The target was an aldolase from Methylocystaceae.

Target sequence: MFETRERAEEAKYVHQRDVAFHVRALRDRMFGRWAARLMGMRNEAVEHYARYLAVSDIDGDDGQLIMVVRENLADFGVVGHRASEGRLRRKLERFHDIARTHLGATP

Starting binder sequence: MSEEQKERIKKLASKMEKSAKIIIKELEEEKFELESSSSNSKESIEIINNQIEALESIIEFLRAFKQ

Co-folded model of the target and the binder:
């Protein structure tokens, strides 16, 4: 009985981890598309930047993700309030909520 | 597109390519560890393979773009 329950809990834990991974990947792609457009990218370049961000976020460190995007924005002259850490974090949080809803994940 | 914008995009593409190569190496190391494990890691390995393929596609695009 304990072994069967423990196996069920492990399977549930692994499934929840996989859902969270896909939510984060979708969130990062939306965040990346938004940032790419701010940098003046169009068409395929927008999608390539977004895919790069999503795949490069292997540790799930939102602070590092925001730092990378902020540096990229600054290189393109997008600075100040438009690229503040607070604005980027708020955008990332909003995209996280949207991605969670799209994939049917519950908080 | 201005010459300044073209230069900014080329510099970003170089940064992205360099970073993508490092990430591919890290993903290959993670895959090797999973393949060496006695646990069932087939789904995780498929995810890693898809991530590597995406990064390789991005690198090819970035190299063509820098021409």
């Amino acid at each position: 009985m304990f072994e069967t329950r423990e196996r069920a809990e492990e399977a549930k834990y692994v499934h929840q981890r996989d859902v969270a991974f896909h939510v984060r990947a979708l969130r990062d792609r939306m965040f990346g598309r938004w940032a790419a457009r701010l940098m003046g990218m169009r068409n395929e370049a927008v999608e390539h930047y977004a895919r790069y961000l999503a795949v490069s976020d292997i540790d799930g460190d939102d602070g590092q993700l925001i730092m990378v995007v902020r540096e990229n924005l600054a290189d393109f002259g997008v600075v100040g309030h438009r690229a503040s850490e607070g604005r980027l974090r708020r955008k990332l949080e909003r995209f996280h909520d949207i991605a969670r809803t799209h994939l049917g994940a519950t908080p | 597109m201005s010459e300044e914008q073209k230069e900014r995009i080329k510099k970003l593409a170089s940064k992205m390519e360099k970073s993508a190569k490092i990430i591919i190496k890290e993903l290959e190391e993670e895959k090797f560890e999973l393949e060496s494990s006695s646990s069932n890691s087939k789904e995780s390995i498929e995810i890693i393979n898809n991530q590597i393929e995406a990064l390789e596609s991005i690198i090819e695009f970035l190299r063509a773009f820098k021409q």

All structures here, and all calls on whether a swap strengthened, weakened or maintained binding, were computed rather than measured.

## Round 1: I58F

Ile58, on the binder's second helix, rested against target Arg51 and Tyr52. After I58F, the binder was predicted to lose affinity relative to the starting design. The variant could not be placed reliably on the target. A rigid ring may have been hard to accommodate in this version of the interface.

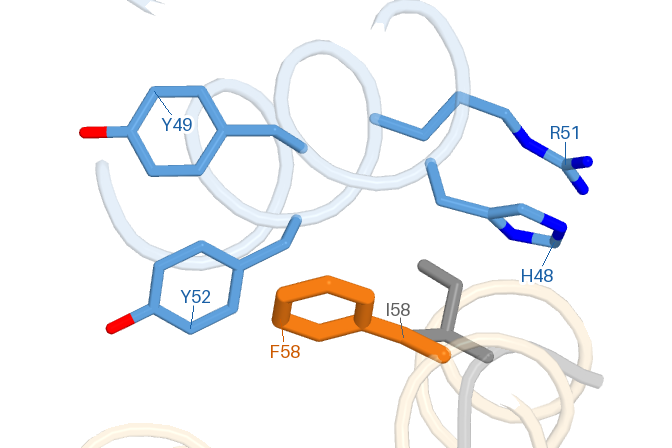
I58F near target His48, Tyr49, Arg51 and Tyr52, with the old side chain gray, the new one orange and target residues blue. Dashes in these pictures mark polar contacts in a single prediction; only those that persist from model to model count as bonds in the text.

## Round 2: L12A

Leu12, on the binder's first helix, nestled against target Tyr49, Asn72 and Phe76. Here L12A lowered predicted binding, and no dependable pose emerged. Alanine's methyl group was probably too short to fill the space beside the aromatic rings.

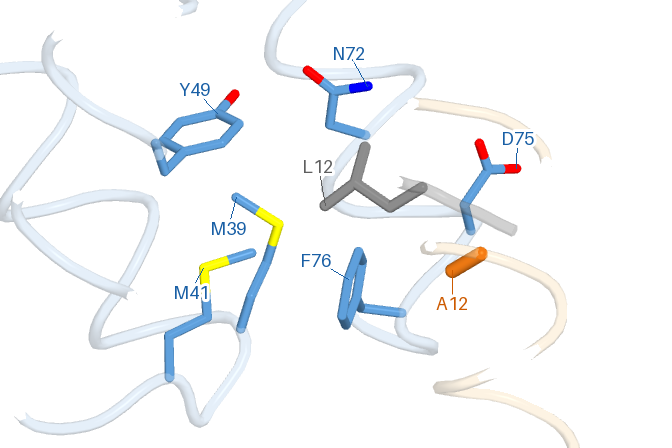
L12A with target Met39, Met41, Tyr49, Asn72, Asp75 and Phe76.

## Round 3: S19F

Binder Ser19, in the first helix, lay against target Tyr52 and hydrogen-bonded to it. Against the working design, still the starting sequence, the S19F variant lost on predicted affinity. Its position on the target was uncertain. Phenylalanine lacks the hydroxyl needed for that bond and may also have crowded the tyrosine.

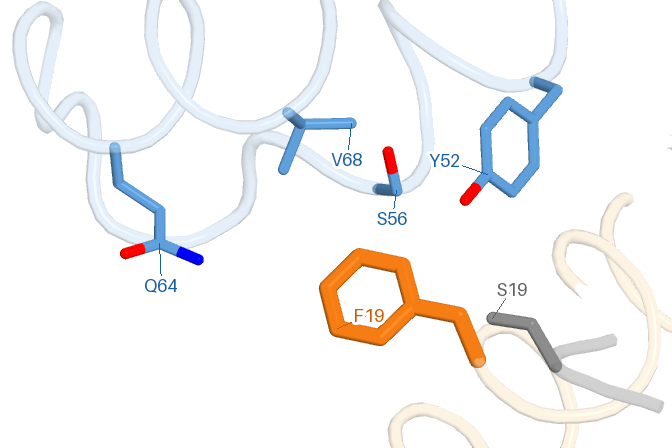
S19F with target Tyr52, Ser56, Gln64 and Val68.

## Round 4: K15N

Lys15, on the binder's first helix, formed a salt bridge with target Asp75. The predicted effect of K15N on affinity was detrimental, and the complex had no well-defined arrangement. Asparagine is shorter and uncharged, so it may have removed an attraction that the starting design depended on.

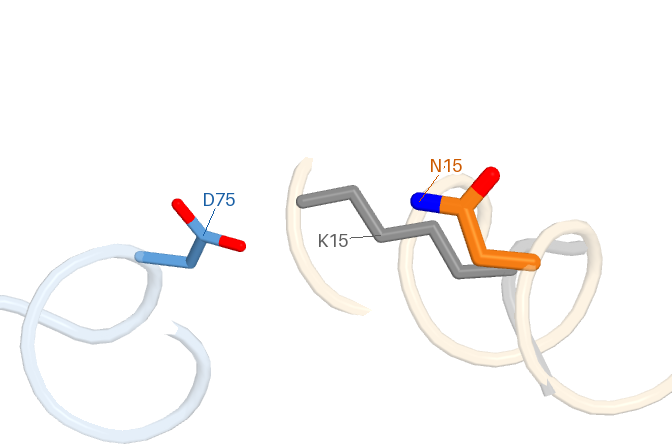
K15N beside target Asp75.

## Round 5: Q51W

Binder Gln51, in the second helix, touched target Val55. After Q51W, the binder showed predicted parity in affinity with the working design, and the swap was not kept. The tryptophan lay against target Phe21 and Ile58 instead. Binder Leu27 also reached target Ile58, while binder Phe61 lost touch with target Ala45. The ring seemed to exchange contacts without a net benefit.

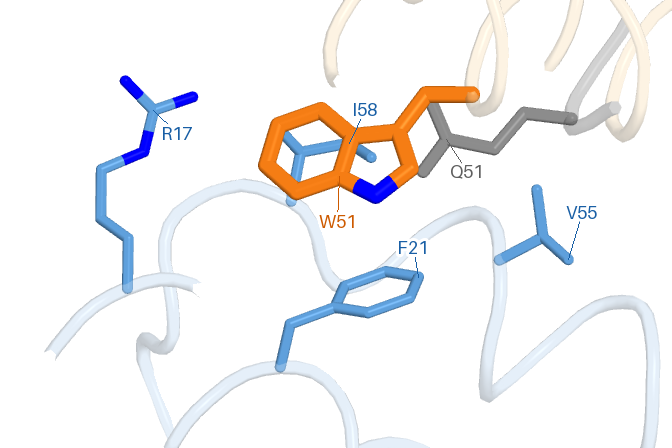
Q51W with target Arg17, Phe21, Val55 and Ile58.

## Round 6: L55F

Leu55, on the binder's second helix, met target Val55. Here L55F kept predicted binding steady and was set aside.

The phenylalanine covered target Val55 and Ser56. Binder Ile9 picked up target Met41, binder Ile58 reached target Val55, and binder Ser57 hydrogen-bonded to target Arg51. In exchange, binder Arg8 lost its hydrogen bond to the target Phe76 backbone, and binder Ile23 and Phe61 left target Ser56 and Ala45, respectively. These gains and losses may have cancelled.

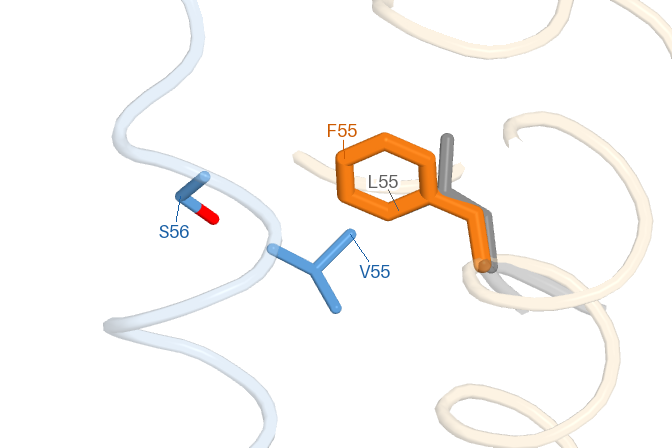
L55F with target Val55 and Ser56, the old binder laid onto the new pose.

## Round 7: K15Y

This swap replaced binder Lys15, the first-helix partner of target Asp75, with tyrosine. Against the working design, the K15Y variant came out behind on predicted affinity, with no trustworthy binding geometry. Tyrosine and asparagine differ greatly in size but are both neutral, which suggested that the charge mattered at this stage.

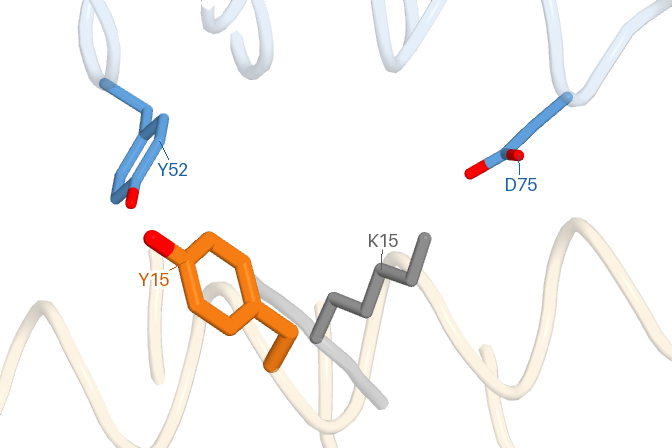
K15Y with target Tyr52 and Asp75.

## Round 8: L12T

Binder Leu12, seated against target Tyr49, Asn72 and Phe76, became threonine. The expected effect of L12T on affinity was harmful, and the binder's placement was again unresolved. Threonine is polar and less suited to helices, but like alanine it is smaller than leucine. Too little nonpolar bulk was the likely common cause.

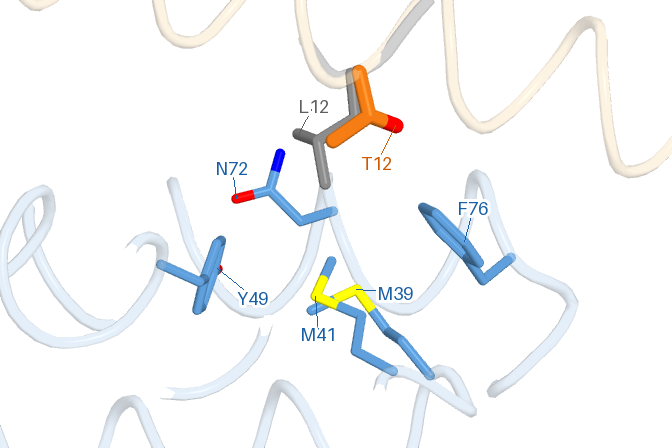
L12T with target Met39, Met41, Tyr49, Asn72 and Phe76, the variant laid onto the earlier design's pose.

## Round 9: A54G

Ala54, in the binder's second helix, only grazed target Arg51 and Val55. After A54G, predicted affinity was level with the working design, which stayed unchanged. The glycine made no lasting contact. Binder Ile23 gained target Ile58, and binder Phe61 lost target Ala45. The methyl group apparently contributed little.

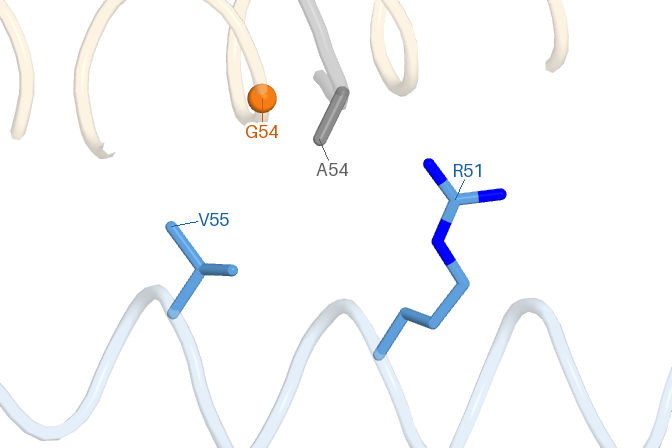
A54G with target Arg51 and Val55.

## Round 10: E43L

Binder Glu43, on the second helix, sat near target Asp18, which is also negatively charged. Here E43L left predicted binding about the same and was not adopted. The leucine removed the like-charge pairing but found no stable partner. Any repulsion had probably been weak, perhaps screened by water.

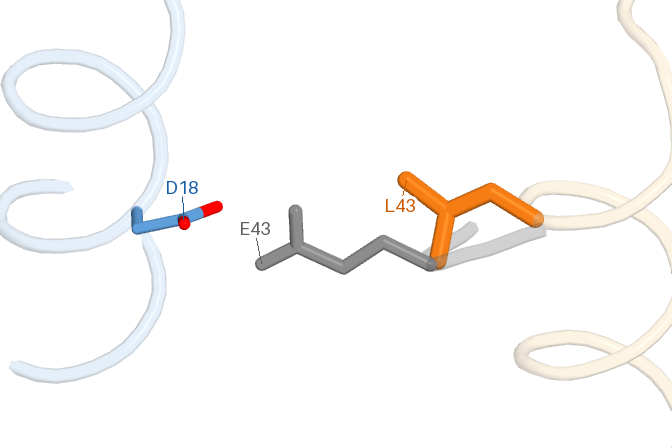
E43L beside target Asp18.

## Round 11: F61G

Phe61, late in the binder's second helix, lay across target Glu44, Ala45 and His48. Against the working design, the F61G variant won on predicted affinity by a large margin and replaced it.

The glycine merely brushed target His48, and the binder shifted its pose. Binder Phe65 now touched target Ala45, binder Ile58 reached target Val55, and binder Ser57 hydrogen-bonded to target Arg51. The bond from binder Arg8 to the target Phe76 backbone was lost. Glycine usually destabilizes helices, so the benefit probably came from removing a ring that had kept the helix from settling closer. A side chain can make contacts and still obstruct a better fit.

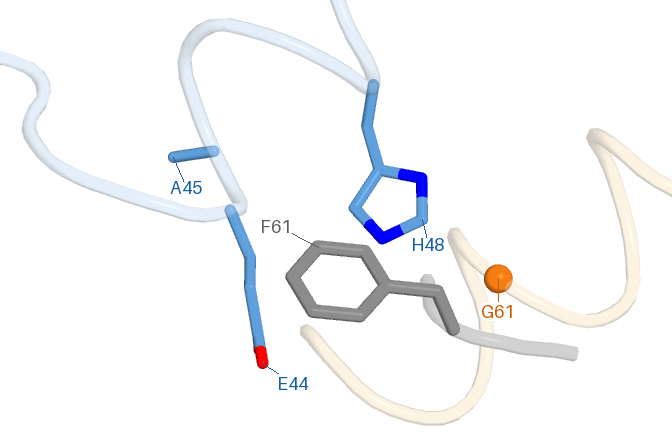
F61G with target Glu44, Ala45 and His48.

## Round 12: I9V

In the new working design, binder Ile9 on the first helix contacted target Met41, in a loop, and Phe76. No effect on affinity was expected from I9V, and isoleucine stayed. Valine kept the same partners, suggesting that a slightly shorter branched side chain was enough for this nonpolar patch.

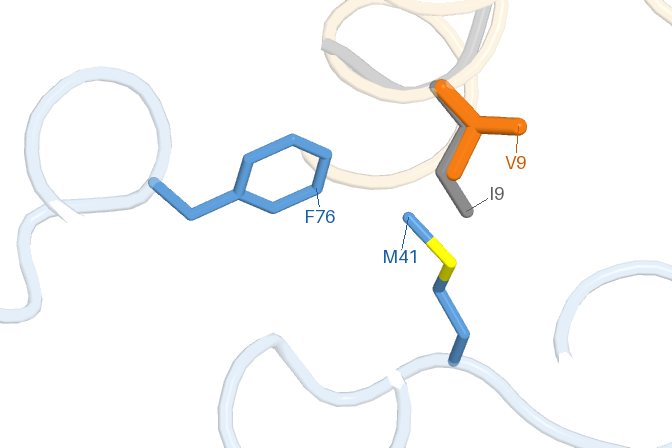
I9V with target Met41 and Phe76.

## Round 13: S57A

Ser57, on the binder's second helix, had hydrogen-bonded to target Arg51 since the pose shifted. After S57A, the binder roughly matched the working design in predicted affinity, and serine was retained. Alanine had no persistent target contact. The bond therefore seemed an unlikely source of the gain from F61G, perhaps because water could satisfy the arginine equally well.

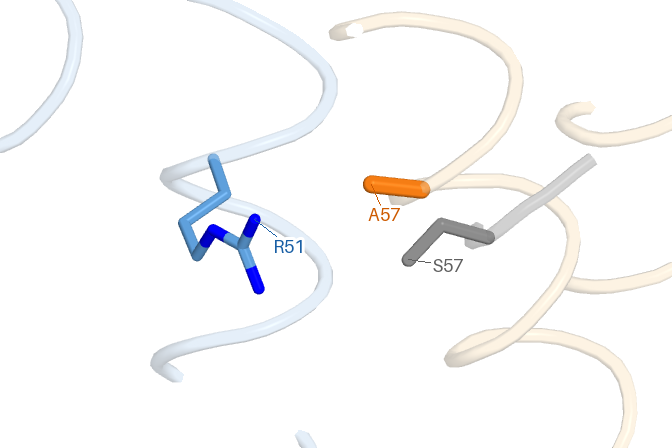
S57A beside target Arg51.

## Round 14: F65V

Phe65, near the end of the binder's second helix, covered target Glu44, Ala45 and His48. Here F65V held predicted binding steady and was not carried forward. Valine reached only His48, while binder Ser19 regained its packing against target Tyr52. The ring's wider coverage appeared dispensable.

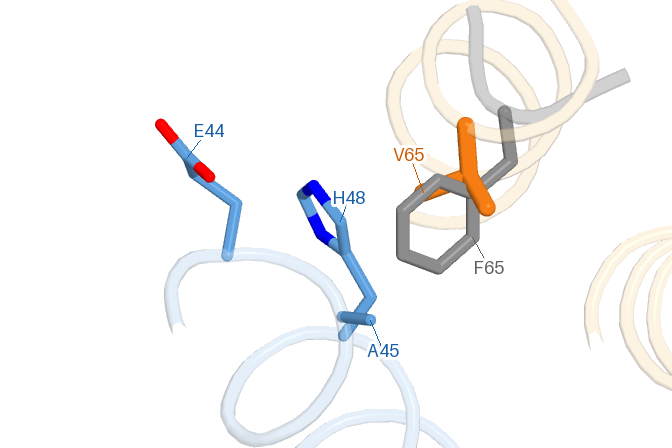
F65V with target Glu44, Ala45 and His48.

## Round 15: Q5M

Gln5, early in the binder's first helix, hydrogen-bonded to the backbone of target Met39. Against the working design, the Q5M variant came out ahead on predicted affinity and took its place, carrying F61G+Q5M.

The methionine settled against target Gly40, in a loop, and Phe76. Binder Arg8 also recovered its hydrogen bond to the target Phe76 backbone. A flexible nonpolar chain probably suited this spot because it could bury surface beside the ring, whereas glutamine had to give up bonds to water to make its own.

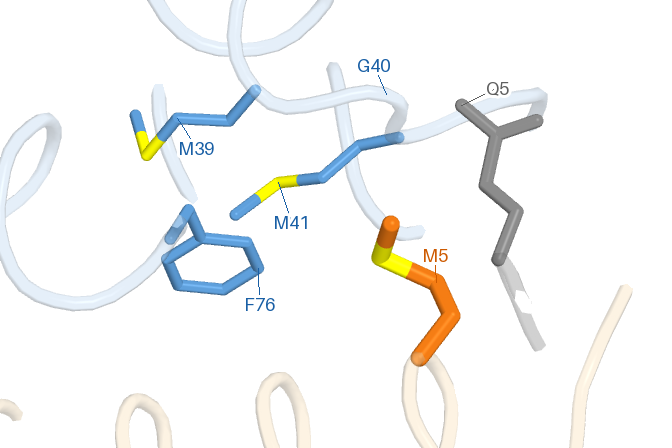
Q5M with target Met39, Gly40, Met41 and Phe76.

## Round 16: I24V

Ile24, on the binder's first helix, had no consistent contact with the target. I24V was expected to have no effect on affinity and was left out. Valine made no regular contact either, as would be likely for a conservative swap away from the interface.

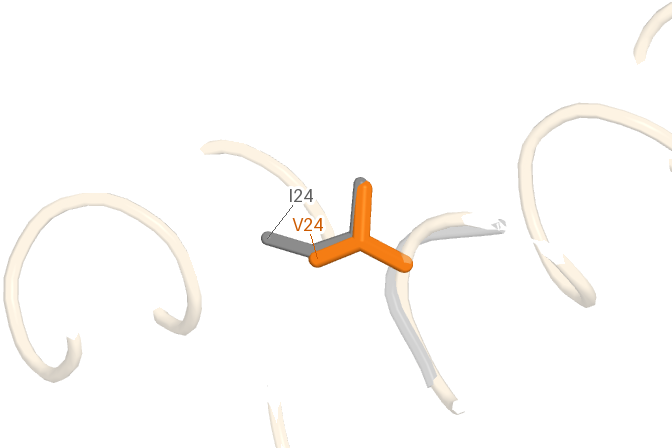
I24V, with no target residue close enough to be drawn.

## Round 17: F65V

With Met5 in place, binder Phe65 on the second helix touched target Ala45 and His48. After F65V, predicted affinity was on a par with the working design, so phenylalanine stayed. Valine again contacted only His48, supporting the inference that this position did not need a ring.

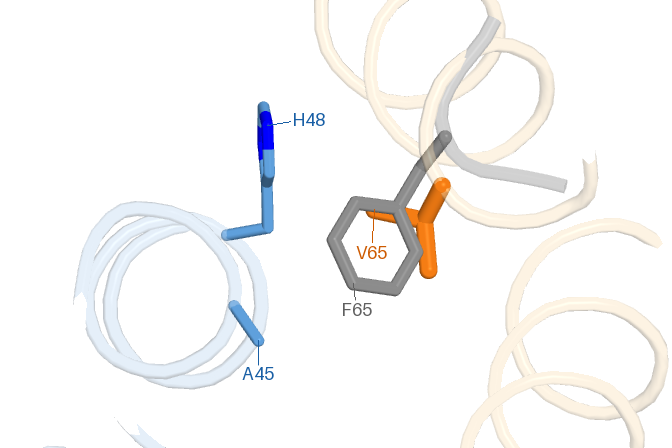
F65V with target Ala45 and His48.

## Round 18: I58F

Binder Ile58, in the second helix, now rested on target Arg51, Tyr52 and Val55. Here I58F raised predicted binding and joined the working design.

The phenylalanine kept the same partners, while binder Ile9 gained target Ala45 and binder Leu62 gained target His48. An aromatic ring offers a broad face to arginine and tyrosine, which may have improved the packing. The same swap had been unfavorable in round 1, when binder Phe61 stood about one helical turn away. Removing that ring plausibly made room for this one, although Q5M had also been added and the two were not separated in this comparison.

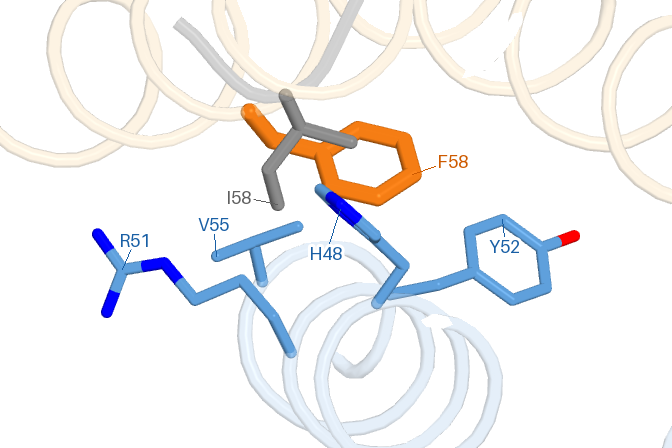
I58F with target His48, Arg51, Tyr52 and Val55.

## Round 19: K15N

Binder Lys15, on the first helix, still formed its salt bridge with target Asp75. Against the working design, the K15N variant tied on predicted affinity, and lysine was kept. Asparagine made no enduring contact, yet the penalty seen in round 4 did not recur. Better packing elsewhere may have made the salt bridge dispensable.

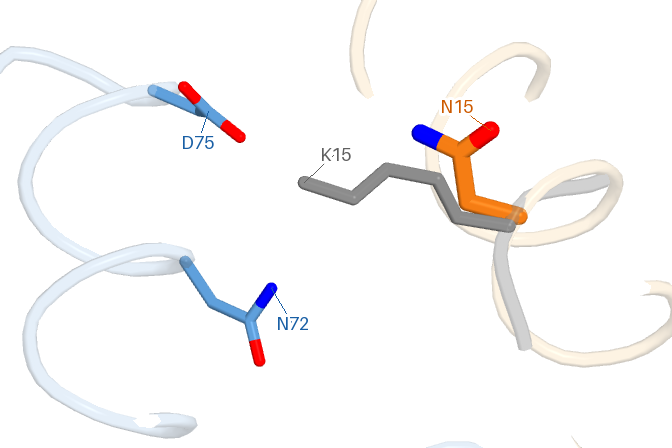
K15N with target Asn72 and Asp75.

## What the predictions favored

The best design carried Q5M+I58F+F61G. Its predicted binding was far better than that of the starting design, and its interface was modelled with confidence.

Final binder sequence: MSEEMKERIKKLASKMEKSAKIIIKELEEEKFELESSSSNSKESIEIINNQIEALESFIEGLRAFKQ

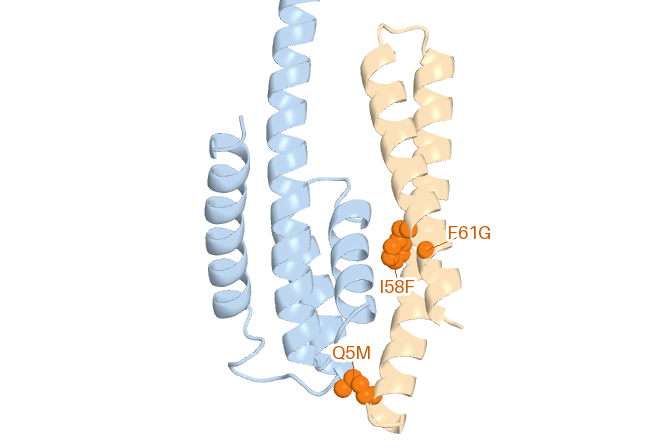
The whole final complex, with the target pale blue, the binder pale orange and side chains that differ from the start as orange spheres.

On the binder's first helix, the predictions favored nonpolar side chains around target Phe76: methionine at 5, isoleucine or valine at 9, and leucine at 12, which also met target Tyr49. Binder Arg8 hydrogen-bonded to the target Phe76 backbone and binder Met16 lay against target Tyr49 and Tyr52, though neither was varied. A small polar residue, serine, suited binder position 19 beside target Tyr52. Lysine was the safer choice at 15, opposite target Asp75, although the best design tolerated its loss.

On the second helix, the predictions favored phenylalanine at binder position 58, against target Arg51, Tyr52 and Val55, together with glycine at 61, facing target His48. Binder positions 43, 51, 54, 55, 57 and 65 tolerated the swaps tried, without benefit.

Judging from the rounds on the starting design, the choices to avoid were a small residue at binder position 12, a bulky ring at 19, and a neutral residue at 15 before the rest of the interface fitted well. Above all, the predictions disfavored phenylalanine at 61, whether alone or alongside another at 58.